# Editing an antibody against an HxlR-family transcriptional regulator

The target is an HxlR-family transcriptional regulator from Bacteroidota: MANTYERKIPLLDCGHEYIRKVLYGRWKIILLIYIADGISRPGELARNIPQASRRVLDSQLGQLLKHELISKKVFEGAVQHVEYQLTDLGRSLMLVIRIMGKWGNDHIEQLRKTVK

The starting antibody Fv, numbered sequentially along each chain, is: VH: EVQLQESGPSLVKPSQTLSLTCSVTGDSITKHRWSWIRKFPGNKLEYMGYIDGDGDALYHPSLKSRISITRDTSKNQYYLQLNSVTTEDTATYYCASLAKSVWGAGTTVTVSS VL: DIVLTQSPATLSVTPGDSVSLSCRASQSIYVFVHWYQQKSHESPRLLIKYEGTPMSGIPSRFSGSGSGTDFTLSINSVETEDFGMYFCQQRNNKLKTFGGGTKLEIK

Every structure and binding effect described here is computed, and none is measured.

## 1. Is light-chain K94H predicted to bind better, worse or the same?

Worse than the starting design, our first reference. Light-chain K94, in CDR-L3, forms a salt bridge with target E83, while the mutant cannot be placed reliably on the target. Histidine is shorter and mostly neutral, so it probably cannot replace that charge pair.

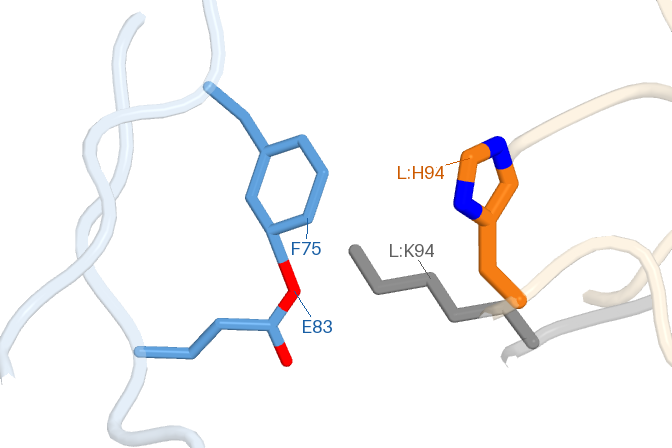
Light-chain K94H near target F75 and E83, with the old side chain gray, the new one orange and target residues blue. Throughout, dashed lines are the polar contacts of just the one model drawn; the discussion ignores those that don't recur across predictions.

## 2. Does predicted binding rise after heavy-chain D54G + light-chain Y30T?

No, it falls sharply, and the model finds no dependable arrangement. Heavy-chain D54, in CDR-H2, forms salt bridges with target R41 and R47. Light-chain Y30, in CDR-L1, hydrogen-bonds to target D88 and leans on target R91. The mutant removes both a charge and a ring, and either could be responsible.

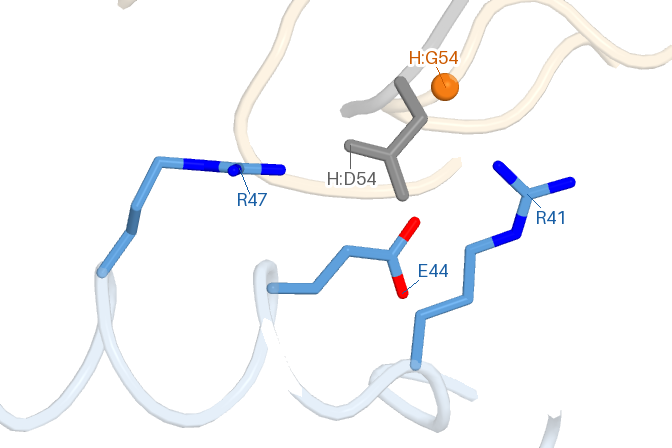
Heavy-chain D54G with target R41, E44 and R47.

## 3. Light-chain Y50F: keep, cut or indifferent?

Cut, as predicted binding worsens. Light-chain Y50, in CDR-L2, hydrogen-bonds to target D37. Phenylalanine keeps the ring but lacks the hydroxyl, and the mutant's placement becomes uncertain. The hydroxyl thus seems to matter here.

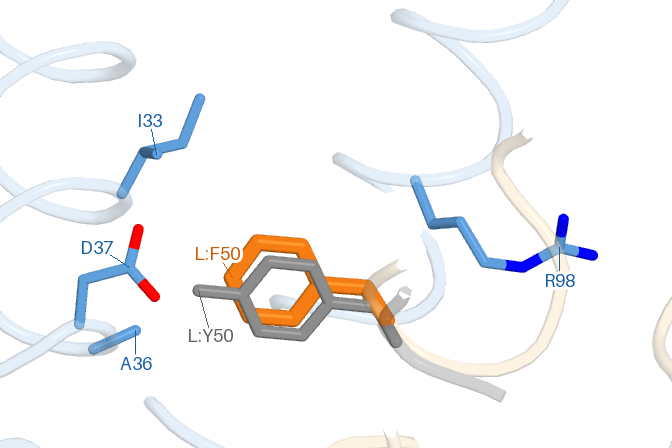
Light-chain Y50F with target I33, A36, D37 and R98.

## 4. Is light-chain Y30I likely to gain or lose affinity?

It is likely to lose a great deal, and no reliable complex emerges. Isoleucine is hydrophobic, but its short, branched shape is probably a poor substitute for the broad tyrosine ring beside target D88 and R91.

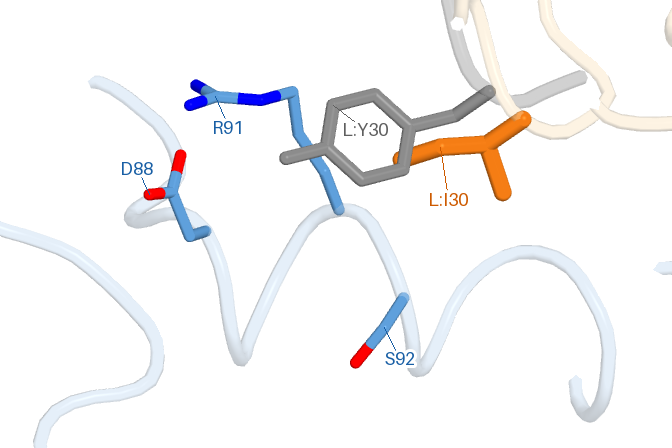
Light-chain Y30I with target D88, R91 and S92.

## 5. What happens to predicted binding with light-chain N92P?

It likely stays put, and so does the reference. Light-chain N92, in CDR-L3, hydrogen-bonds to target R91, whereas proline only grazes target A36. Other contacts shift: heavy-chain R33 gains a salt bridge with target E44, and heavy-chain H32 leaves target I39 to hydrogen-bond with target N48. These changes may offset the loss.

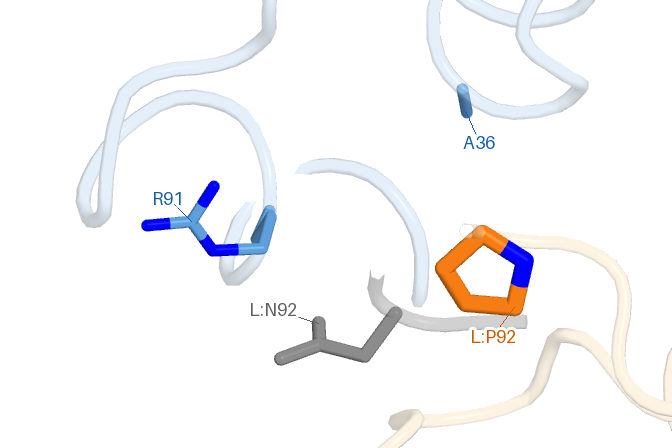
Light-chain N92P with target A36 and R91.

## 6. Does light-chain Y30G come out better, worse or the same?

Far worse, in the prediction. Glycine leaves no side chain to meet target D88 or R91, and the model cannot settle on a pose. As with isoleucine, the missing ring is the likely cause.

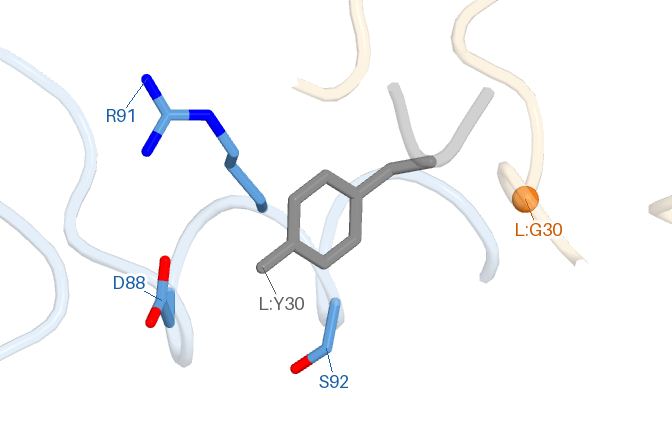
Light-chain Y30G with target D88, R91 and S92.

## 7. Does computed binding rise after heavy-chain S101G?

Yes, it rises, and this mutant becomes the reference. Neither serine nor glycine at this CDR-H3 position touches the target consistently. Elsewhere, heavy-chain D56 now rests against target H81, and light-chain Y50 gains hydrogen bonds to the backbone of target A36 and D37. Glycine's flexibility may let the surrounding loops seat better.

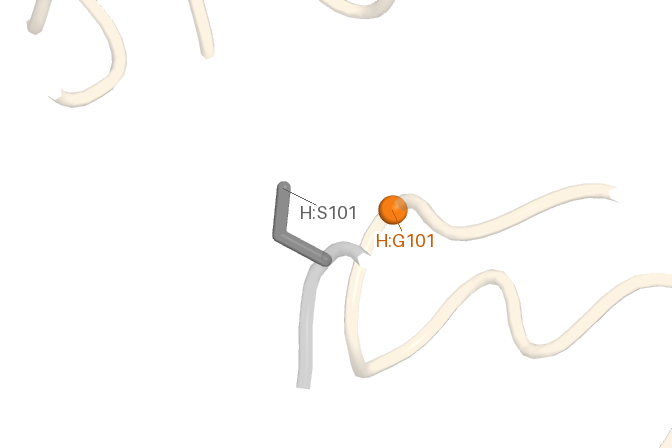
Heavy-chain S101G, with no target residue close enough to draw.

## 8. What is the call on heavy-chain R33V: keep, cut or indifferent?

Cut, as predicted binding worsens greatly. In the reference, heavy-chain R33 reaches from CDR-H1 to lie against target G38 and hydrogen-bond to its backbone. It also hydrogen-bonds to target S40 and forms a salt bridge with target E83. Valine has neither the length nor the polar tip for this, which probably explains why no convincing pose remains.

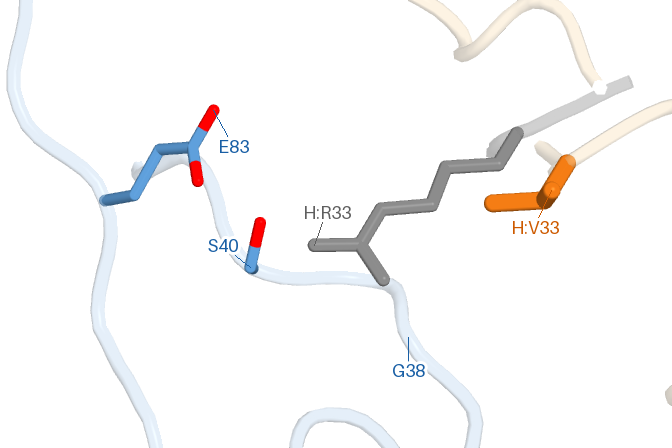
Heavy-chain R33V with target G38, S40 and E83.

## 9. Should we expect light-chain Y30T + F32L to gain or lose affinity?

Expect a large loss, with no trustworthy model of the complex. Light-chain Y30 lies across target D88, R91 and S92, while light-chain F32 nestles against target A36, L86, R91 and M94. Both rings give way to smaller side chains. Since edits at position 30 alone can do comparable damage, leucine's share is unknown.

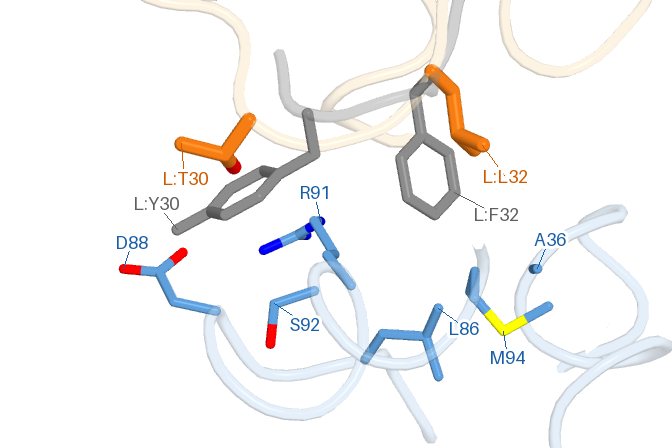
Light-chain Y30T + F32L laid onto the reference pose, with target A36, L86, D88, R91, S92 and M94.

## 10. What happens to modelled binding with light-chain R91F?

It likely holds steady, so the edit is not carried forward. Light-chain R91, in CDR-L3, hydrogen-bonds to the backbone of target D37, while phenylalanine just brushes target A36. Light-chain Y50 also loses its bond to the target A36 backbone. Neither bond appears essential in this mutant.

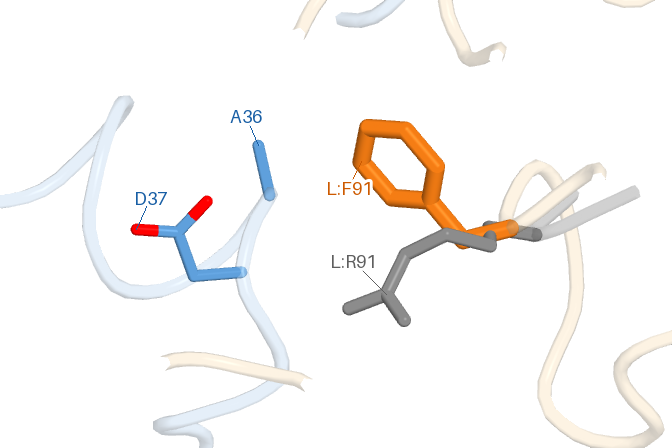
Light-chain R91F with target A36 and D37.

## 11. Is light-chain Y30K better, worse or the same as the reference?

It is predicted to be far worse. Lysine might seem a natural partner for target D88, but it makes only glancing contact with that residue and target R91. Light-chain Y50 also loses its bonds to the backbone of target A36 and D37. A thin, flexible chain apparently cannot cover this patch as a ring does, and the positive charge of target R91 may repel it.

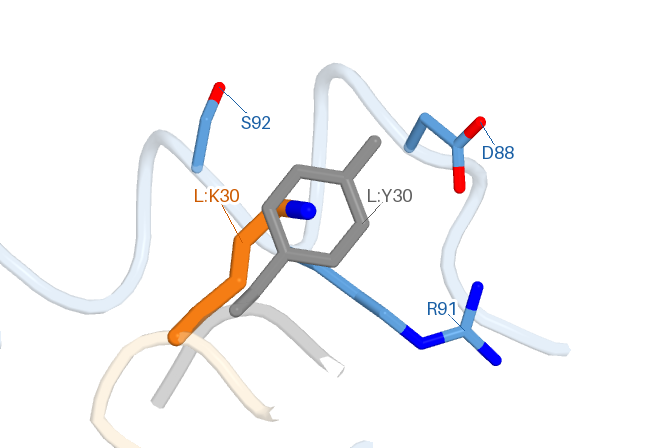
Light-chain Y30K with target D88, R91 and S92.

## 12. Does predicted binding rise after heavy-chain D54E?

Yes, it rises, giving a new reference. Aspartate forms salt bridges with target R41 and R47. Glutamate keeps the bridge to R47 and still lies against R41, though without the charge pairing. Its extra length may suit R47 better, but the contacts alone do not explain the gain.

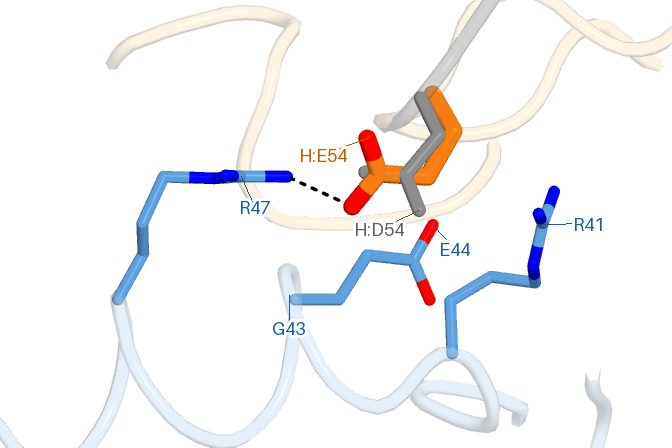
Heavy-chain D54E with target R41, G43, E44 and R47.

## 13. Heavy-chain H32E + L98N: keep, cut or indifferent?

Keep, as predicted binding improves, and both edits join the reference. In CDR-H1, heavy-chain E32 touches target I39 as histidine did. In CDR-H3, heavy-chain L98 has no lasting target contact, but asparagine hydrogen-bonds to the backbone of target D37. Neighboring heavy-chain A99 now meets target I39 too. The new contacts are plausible contributors, but neither edit is tested alone.

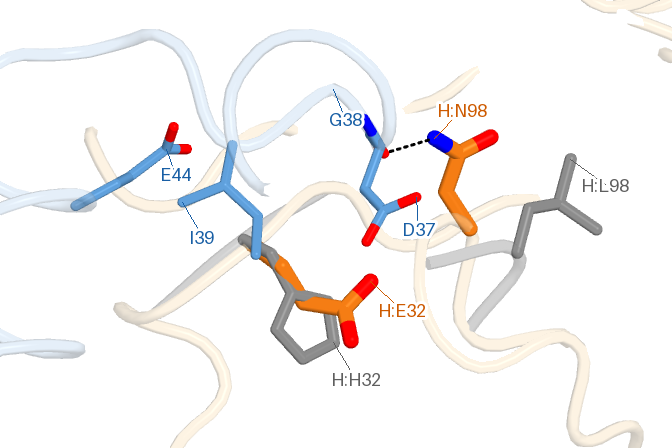
Heavy-chain H32E + L98N with target D37, G38, I39 and E44.

## 14. Is light-chain F32Y + R91N likely to gain or lose affinity?

Likely neither, and the reference stands. Tyrosine at light-chain 32 stays against target R91 but gives up phenylalanine's contacts with target A36, L86 and M94. At light-chain 91, asparagine loses arginine's faint touch on target D37. Among other shifts, light-chain N92 loses a hydrogen bond to target R91, while light-chain K49 gains a salt bridge with target D37, which may compensate.

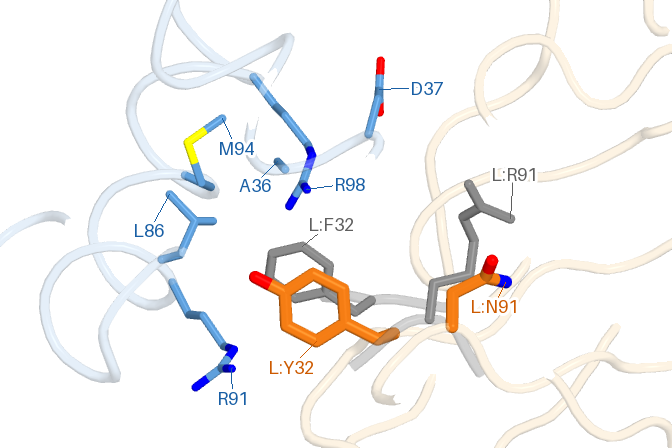
Light-chain F32Y + R91N with target A36, D37, L86, R91, M94 and R98.

## 15. What happens to computed binding with light-chain G52A?

It likely stays where it is, so glycine remains. Light-chain G52, in CDR-L2, hardly reaches target R98, and alanine makes firmer contact. The added methyl group seems to fit but to contribute little.

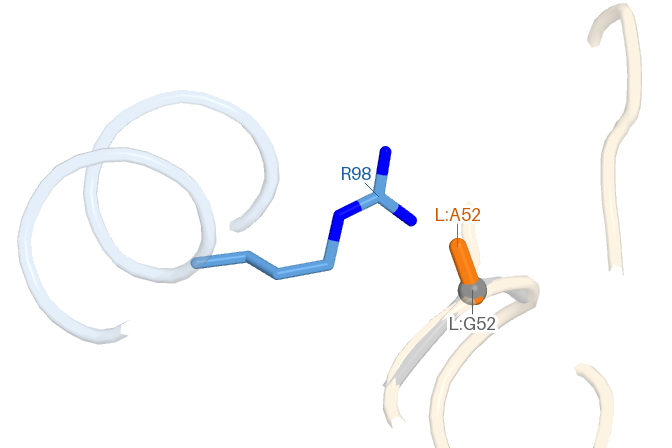
Light-chain G52A with target R98.

## 16. Does light-chain Y30W fare better, worse or the same?

About the same, by prediction, so the reference keeps tyrosine. Tryptophan covers target D88, R91 and S92 just as tyrosine does, without the hydrogen bond to D88. Set beside isoleucine, glycine and lysine, this suggests that a large aromatic surface matters more here than that bond.

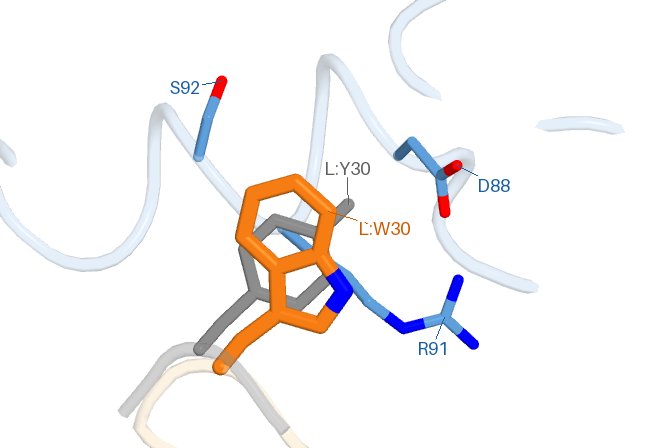
Light-chain Y30W with target D88, R91 and S92.

## 17. Does modelled binding rise after light-chain M55Q?

No, it stays flat, and the edit is left out. Neither side chain at this CDR-L2 position holds a contact with the target. Light-chain V31 picks up target M94 and light-chain K49 pairs with target D37, but these additions bring no predicted benefit.

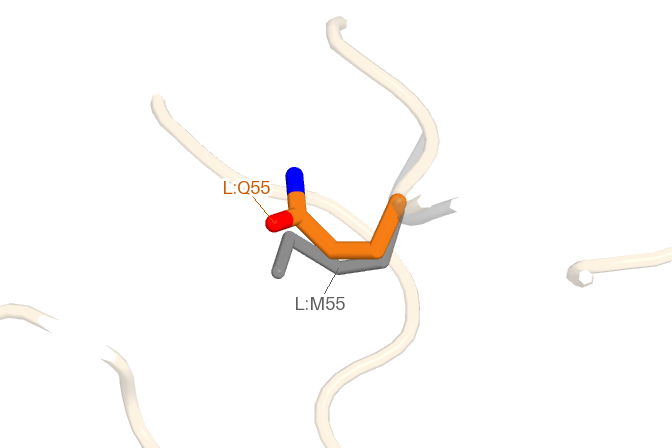
Light-chain M55Q, with no target residue close enough to draw.

## 18. Heavy-chain Y50K + light-chain K94Y: keep, cut or indifferent?

Cut, as predicted binding worsens sharply. Heavy-chain Y50, in CDR-H2, skims target E83, and light-chain K94 forms a salt bridge with it. Neither replacement engages the target, so the new lysine does not take over from the old one. Heavy-chain T30 and K31 also lose contacts with target R47. The lost salt bridge echoes K94H, though the two edits' effects cannot be separated.

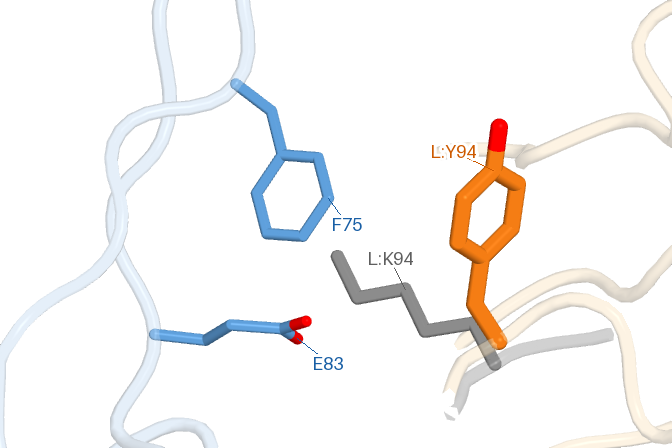
Light-chain K94Y with target F75 and E83.

## What this target wants from a binder

The best design is mutant 13, which carries heavy-chain H32E + D54E + L98N + S101G and an unchanged light chain. It is predicted to bind far better than the start, with a confidently modelled interface.

Its sequence is: VH: EVQLQESGPSLVKPSQTLSLTCSVTGDSITKERWSWIRKFPGNKLEYMGYIDGEGDALYHPSLKSRISITRDTSKNQYYLQLNSVTTEDTATYYCASNAKGVWGAGTTVTVSS VL: DIVLTQSPATLSVTPGDSVSLSCRASQSIYVFVHWYQQKSHESPRLLIKYEGTPMSGIPSRFSGSGSGTDFTLSINSVETEDFGMYFCQQRNNKLKTFGGGTKLEIK

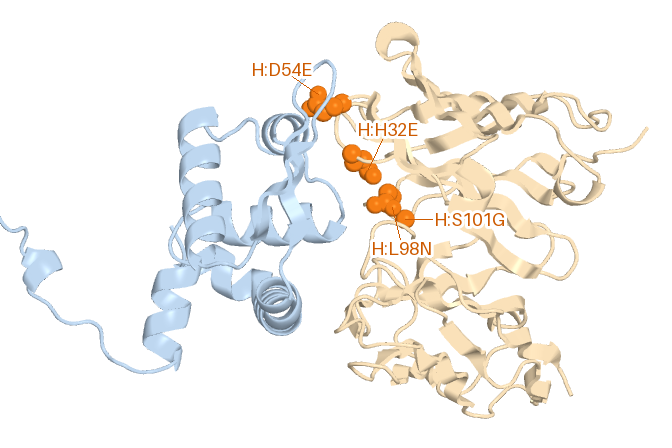
The final complex, with the target pale blue, the binder pale orange and side chains that differ from the start as orange spheres.

On the heavy chain, the predictions favor an acidic CDR-H2 facing the target's arginines: D52 and D56 pair with target R41, and E54, preferred to aspartate, pairs with target R47. Heavy-chain position 33 needs a long, basic side chain to span target G38, S40 and E83. Glycine is favored at heavy-chain 101 despite making no steady contact, and heavy-chain E32 and N98 are favored as a pair, beside target I39 and D37.

On the light chain, the predictions favor tyrosine or tryptophan at 30, over target D88, R91 and S92, and tyrosine with its hydroxyl at 50, beside target D37. Lysine at 94 supplies a partner for target E83. Light-chain F32 covers the largely hydrophobic patch around target A36, L86 and M94, and light-chain E51 pairs with target R98, though neither is tested alone. Light-chain 52, 55, 91 and 92 tolerate the substitutions tried, without predicted gain.

The predictions argue against replacing the ring at light-chain 30 with a small, aliphatic or basic residue, removing the hydroxyl at light-chain 50, or giving up the positive charges at heavy-chain 33 and light-chain 94.